Interviewer: The target is UPF0311 protein BJ968_000035, from Actinomycetes.

Target sequence: MNLEEAFRLTIDIVPPVEIGDTPLGRRSLIGASGGTIVGERLNGTLNPGGGDWMLSTADGYSRPDVRHTLTTHDGAVVYFHGGGLIEMNEATLAAIGGQRPSDFGDAYIRLSLTLESGDSRYAWVNESLFVAEGRLLAGPRIEYVVHRLA

Starting binder sequence: NEELRELFKKHLDNMLENAKEEFPDDEDEVEEFEKELREIQDLILENEDDESIDEEVEEKLKELKDEFPEFQFYLAVFVIYIFVFKYRRRAKR

Predicted structure:
Amino acid sequence: MNLEEAFRLTIDIVPPVEIGDTPLGRRSLIGASGGTIVGERLNGTLNPGGGDWMLSTADGYSRPDVRHTLTTHDGAVVYFHGGGLIEMNEATLAAIGGQRPSDFGDAYIRLSLTLESGDSRYAWVNESLFVAEGRLLAGPRIEYVVHRLA
Amino acid sequence: NEELRELFKKHLDNMLENAKEEFPDDEDEVEEFEKELREIQDLILENEDDESIDEEVEEKLKELKDEFPEFQFYLAVFVIYIFVFKYRRRAKR
């Protein structure tokens, strides 16, 4: 089994909507004002209406629950859905506070993703599983490098 | 505990330094925001083992969201710093 880089996803983050402390943990909706997808076989932008219904728990991790659609450069629509882990260490805390961006490897930031499209040009996304690593950029933004499990 | 308190204070100090740099023309508003956040932080630090203040803290944060709509990102970040502090303290037990 191999990892093949498939695309890079950048999400521009807006201030979260706080659901607050629930029996499952602290729940937040982290919306997006935009984003870009760039890759060899997938290029486009995020559509409005998606977000991350993130859960933060006592162990110092946040768990993304991400749903977005994107429109490709040639007019197809792709849905993506993912979950994972964000380690809330000093590097991520400094990045969200605006001190400095984090880089890949500074914290454990990982997603598993599935993609779906009804457009035959992008049928290959239905036939693959994806994993990603992330970093936190100024803006605030998050960047994921997404790999296909081959 | 002493290390966790120092980290929580450092997190807020660093965030507010960035806010002052981002909003240099709004010095009075940033200073009032800083004052309010430090009062909330002091309340938390003075009552670390007393969960009865959680509702008071949540109410104060809600008031600040309404009072300082222009600082929503920083308020959201402060909420994360509170969450991390409280959960790190529980994890050390």

All structures and binding effects here are computed, not measured.

Do the binder replacements Glu58 to Lys and Val77 to Ala compromise recognition of the target?

Designer: Yes, predicted recognition is badly compromised, with no reliable binding arrangement. Val77, in helix 4, rests against the target's Ile96, and alanine probably leaves a gap. Glu58, in helix 3, has no lasting target contact, though its charge reversal could also matter.

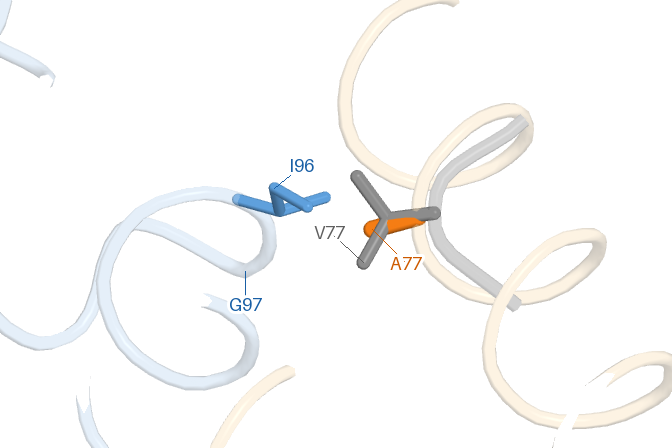
Val77 to Ala near the target's Ile96 and Gly97, with the old side chain gray, the new one orange and target residues blue. Each close-up shows one of several predicted models, with close polar atoms joined by dashes; the text counts only contacts that most of the models share.

Interviewer: How does a design with Leu7 to Ala and Ile80 to Leu compare with the baseline, our best so far?

Designer: It falls short in predicted affinity, and its placement is uncertain. Leu7, in helix 1, only grazes the target's Glu90, while Ile80, in helix 4, meets the target's Ile96. Leucine's different branching may fit less well there.

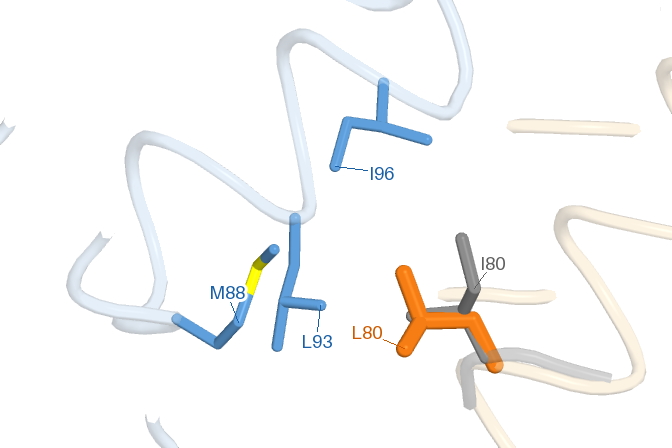
Ile80 to Leu near the target's Met88, Leu93 and Ile96.

Interviewer: Are Asn14 to Ser and Tyr87 to Met bad news for binding?

Designer: Neither good nor bad, by prediction. In helix 1, serine trades asparagine's packing against the target's Gln99 for a hydrogen bond to it. In helix 4, methionine keeps tyrosine's contact with the target's Ala58. The baseline stays.

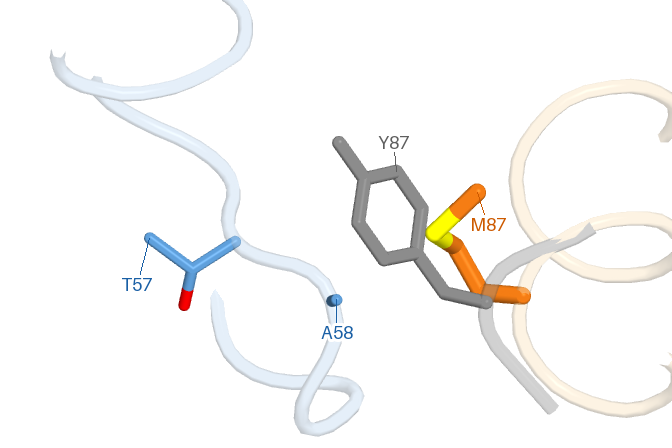
Tyr87 to Met beside the target's Thr57 and Ala58.

Interviewer: Are Phe73 to Val and Phe83 to Ile likely to hurt the interaction?

Designer: Yes, they likely hurt it severely, and no dependable pose emerges. Both rings belong to helix 4. Phe73 lies against the target's Pro15 and Pro140, and Phe83 against its Arg26, Ser56 and Thr57. Smaller, branched side chains probably cannot replace those flat faces.

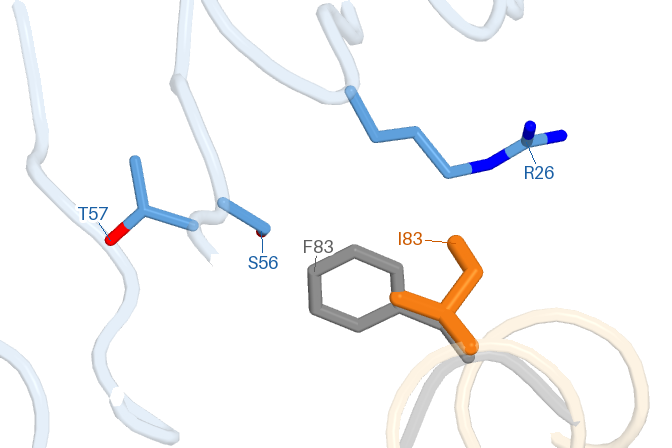
Phe83 to Ile, laid onto the earlier design's pose, near the target's Arg26, Ser56 and Thr57.

Interviewer: Do Ile80 to Leu and Phe83 to Arg improve affinity?

Designer: No, predicted affinity drops sharply, without a trustworthy pose. Leucine alone does worse in no isolated test, but with arginine the loss exceeds that of the earlier Leu80 design. Arginine may be the reason, putting positive charge where the ring meets the target's Arg26.

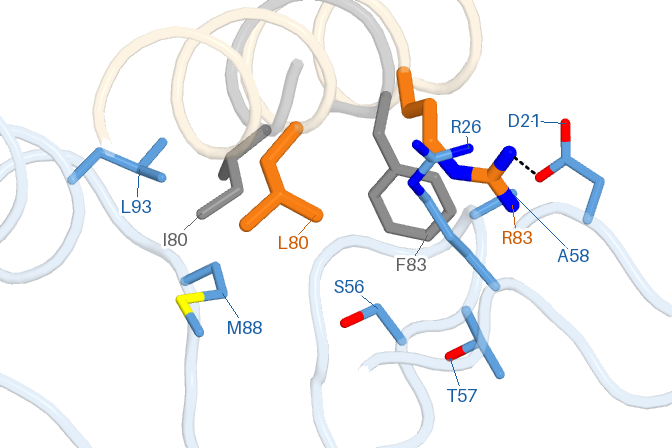
Phe83 to Arg and Ile80 to Leu, with target residues including Asp21, Arg26, Thr57 and Leu93.

Interviewer: Do Gln72 to Met and Phe73 to Ile weaken or strengthen the grip?

Designer: They greatly weaken the modelled grip and leave the placement unresolved. Both original residues, neighbours in helix 4, touch the target's Pro15. Aromatic rings stack well against proline, so losing Phe73 is again a plausible cause.

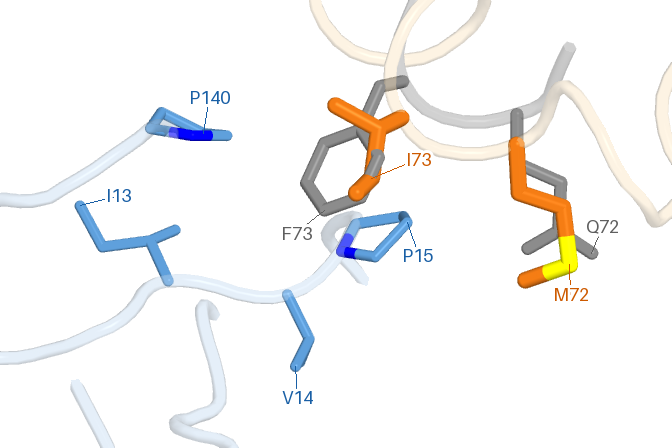
Phe73 to Ile and Gln72 to Met near the target's Pro15 and Pro140.

Interviewer: Do Val79 to Leu and Ile80 to Thr compromise recognition?

Designer: No, predicted recognition improves, and this design becomes the baseline. In helix 4, Val79 only brushes the target's Arg26, whereas the longer leucine reaches its Glu18. Threonine keeps the contact with the target's Ile96, and its hydroxyl adds a hydrogen bond to Arg26, which seems to suit a partly greasy, partly polar spot. The binder's Gln72 loses touch with the target's Pro15.

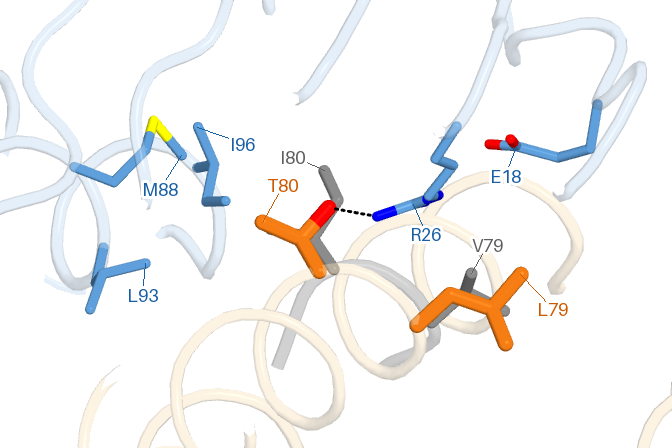
Ile80 to Thr and Val79 to Leu, with target residues including Glu18, Arg26 and Ile96.

Interviewer: How does the design with Met15 to His and Tyr81 to Ile compare?

Designer: It falls far short of the baseline in predicted affinity, with no convincing pose. Met15, in helix 1, sits against the target's Gly97. Tyr81, in helix 4, covers the target's Leu93 and Ile96 and hydrogen bonds to the Leu93 backbone, a bond isoleucine's side chain cannot make.

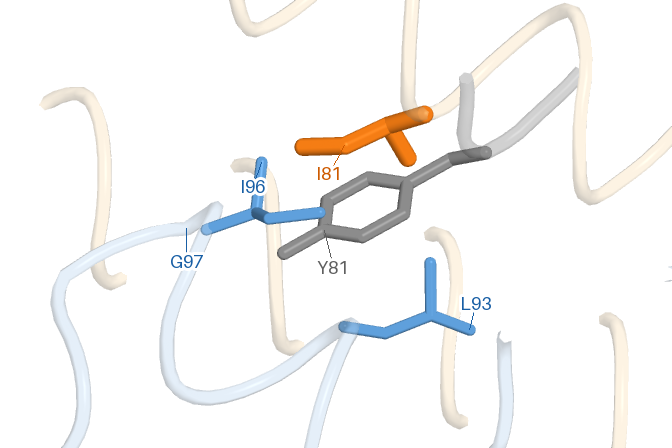
Tyr81 to Ile near the target's Leu93, Ile96 and Gly97.

Interviewer: Are Asn14 to His and Asn18 to His bad news?

Designer: Yes, very bad news for predicted binding, and the pose is unclear. These helix 1 asparagines face a target loop, Asn14 hydrogen bonding to its Gln99 and Asn18 touching its Gly98. Rings may be too bulky so near the backbone.

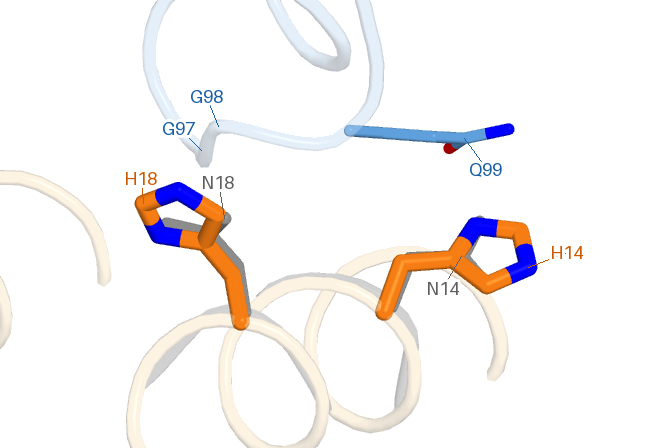
Asn14 to His and Asn18 to His beside the target's Gly97, Gly98 and Gln99.

Interviewer: Are Phe73 to Tyr and Phe83 to His likely to hurt?

Designer: No, they should help greatly, and both enter the baseline. Tyr73 retains the contacts with the target's Pro15 and Pro140 and adds a hydrogen bond to its Ile96 backbone. His83 stays against the target's Ser56 and turns contact with its Thr57 into a backbone hydrogen bond. Each keeps a ring while adding a polar group, though their contributions cannot be separated.

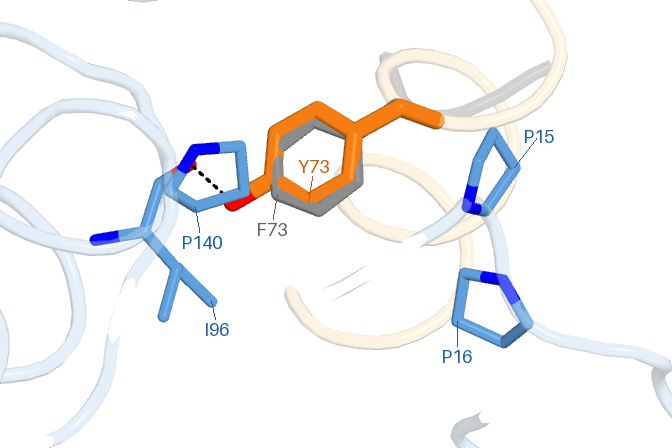
Phe73 to Tyr among the target's Pro15, Pro16, Ile96 and Pro140.

Interviewer: Do Tyr73 to Leu and His83 to Thr improve affinity?

Designer: No, computed affinity plunges, and no reliable pose remains. Both rings go, and leucine cannot supply tyrosine's hydrogen bond. Threonine is polar but perhaps too short to reach the target's Ser56 and Thr57.

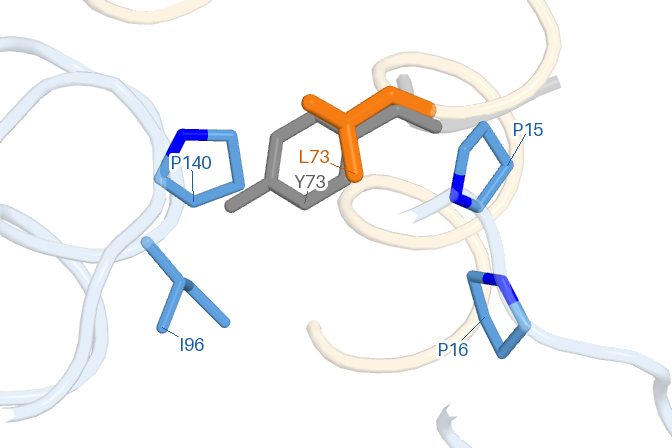
Tyr73 to Leu among the target's Pro15, Pro16, Ile96 and Pro140.

Interviewer: Do Leu7 to Tyr and Thr80 to Ile weaken or strengthen the grip?

Designer: They weaken the predicted grip a great deal. Tyr7 makes fuller contact with the target's Glu90, and the binder's His11 gains contact with the target's Leu93. Ile80 still meets the target's Ile96 but cannot hydrogen bond to its Arg26. That loss may contribute, as may tyrosine's bulk.

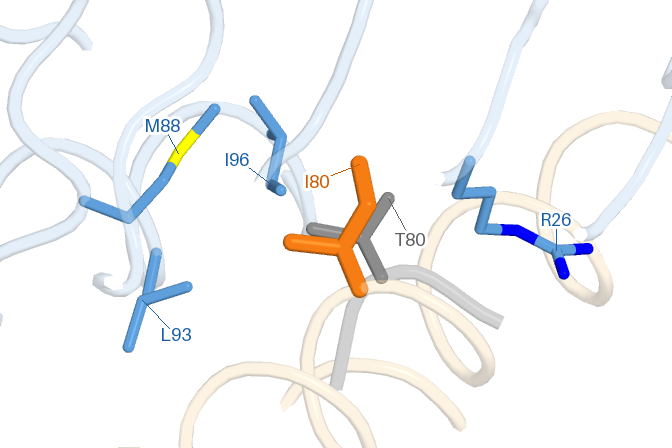
Thr80 to Ile near the target's Arg26, Met88, Leu93 and Ile96.

Interviewer: Do Leu7 to Phe and Val77 to Met compromise recognition?

Designer: Yes, predicted recognition suffers heavily, and the placement is doubtful. Methionine may crowd the target's Ile96. Designs with smaller and larger residues at binder position 77 both fare poorly, suggesting a snug fit for valine, though a ring at position 7 is also suspect.

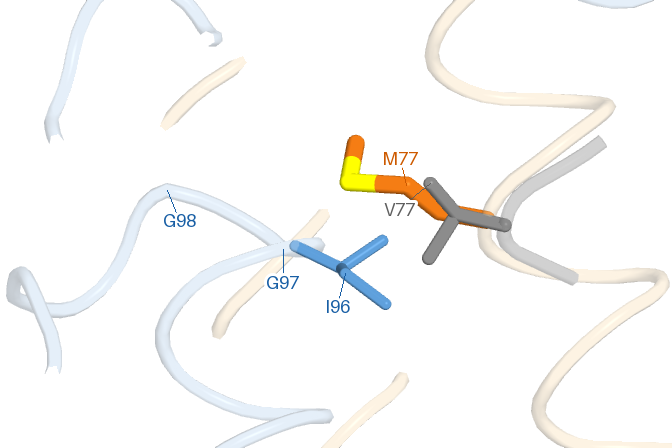
Val77 to Met beside the target's Ile96, Gly97 and Gly98.

Interviewer: How does the design with Lys20 to Arg and Gln72 to Ala compare?

Designer: It closely matches the baseline in predicted affinity and is not carried forward. Neither residue at position 20, in helix 1, holds a target contact, and alanine touches the target's Pro15 as glutamine does here. The binder's Thr80 loses its hydrogen bond to the target's Arg26, so that bond may not be essential.

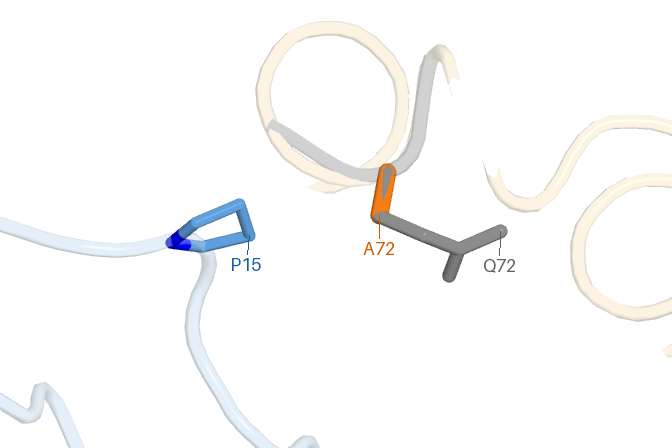
Gln72 to Ala beside the target's Pro15.

Interviewer: Are Asn14 to Gly and Tyr87 to Asn bad news?

Designer: No, they are good news for predicted binding and join the baseline. Gly14 gives up the hydrogen bond to the target's Gln99, only skimming it and Gly97. Asn87 keeps the target's Ala58 but drops tyrosine's contacts with its Asp59 and Gly60, including a backbone hydrogen bond.

Elsewhere, the binder's His11 gains the target's Leu93, and Tyr81 adds a hydrogen bond to the target's Gly97 backbone. His83 leaves the target's Ser56 and Thr57 for its Arg26. Smaller side chains may let the binder settle differently, but the contacts do not clearly explain the gain.

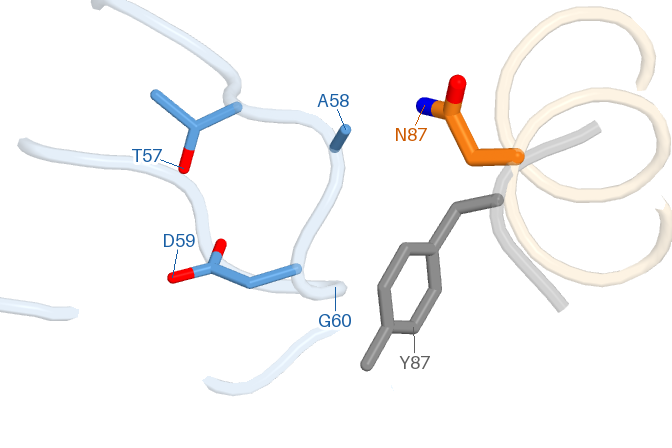
Tyr87 to Asn beside the target's Thr57, Ala58, Asp59 and Gly60.

Interviewer: Are His11 to Lys and Asn18 to Tyr likely to hurt?

Designer: Yes, they likely hurt badly, with no credible pose. His11, in helix 1, hydrogen bonds to the target's Glu90 and rests on its Leu93, a dual role flexible lysine may fill poorly. Tyrosine at position 18, like histidine earlier, may crowd the target's Gly98.

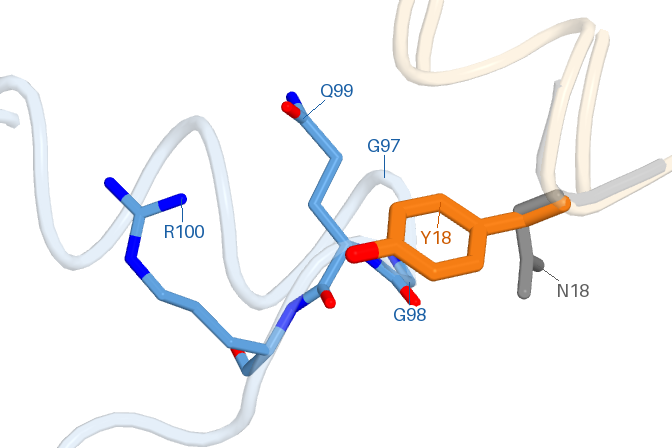
Asn18 to Tyr, laid onto the earlier design's pose, near the target's Gly97, Gly98, Gln99 and Arg100.

Interviewer: Which design is best overall?

Designer: The one combining Asn14 to Gly, Phe73 to Tyr, Val79 to Leu, Ile80 to Thr, Phe83 to His and Tyr87 to Asn. It is predicted to bind far better than the start, with a confidently modelled interface.

Its sequence is: NEELRELFKKHLDGMLENAKEEFPDDEDEVEEFEKELREIQDLILENEDDESIDEEVEEKLKELKDEFPEFQYYLAVFLTYIHVFKNRRRAKR

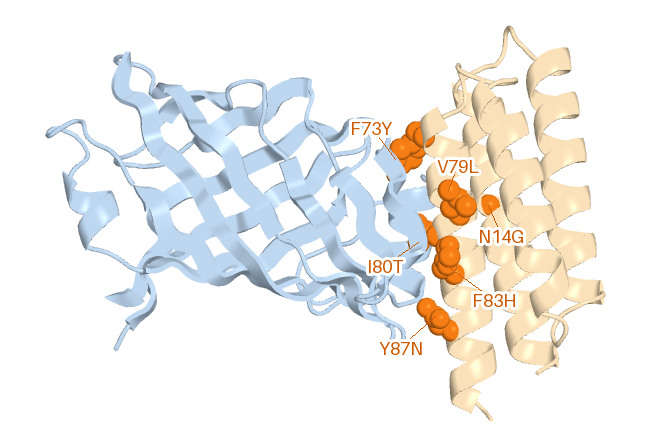
The whole final complex, target pale blue and binder pale orange, with side chains that differ from the start as orange spheres.

Interviewer: What does this target want from a binder?

Designer: Replacements came in pairs, so individual preferences are inferred. The predictions favor a helix 4 that covers the target's Leu93 and Ile96 with Val77, Thr80, Tyr81 and Val84, while Ala76 meets the target's Pro16 and Leu79 its Glu18. They favor rings capable of hydrogen bonding: Tyr73 against the target's Pro15 and Pro140, and His83 by its Arg26. The binder's His11 and Arg88 give the target's Glu90 a hydrogen bond and a salt bridge, and compact residues suit binder positions 14, 18 and 87.

They argue against removing the rings at binder positions 73, 81 and 83, resizing Val77, or adding rings at 7, 14 and 18.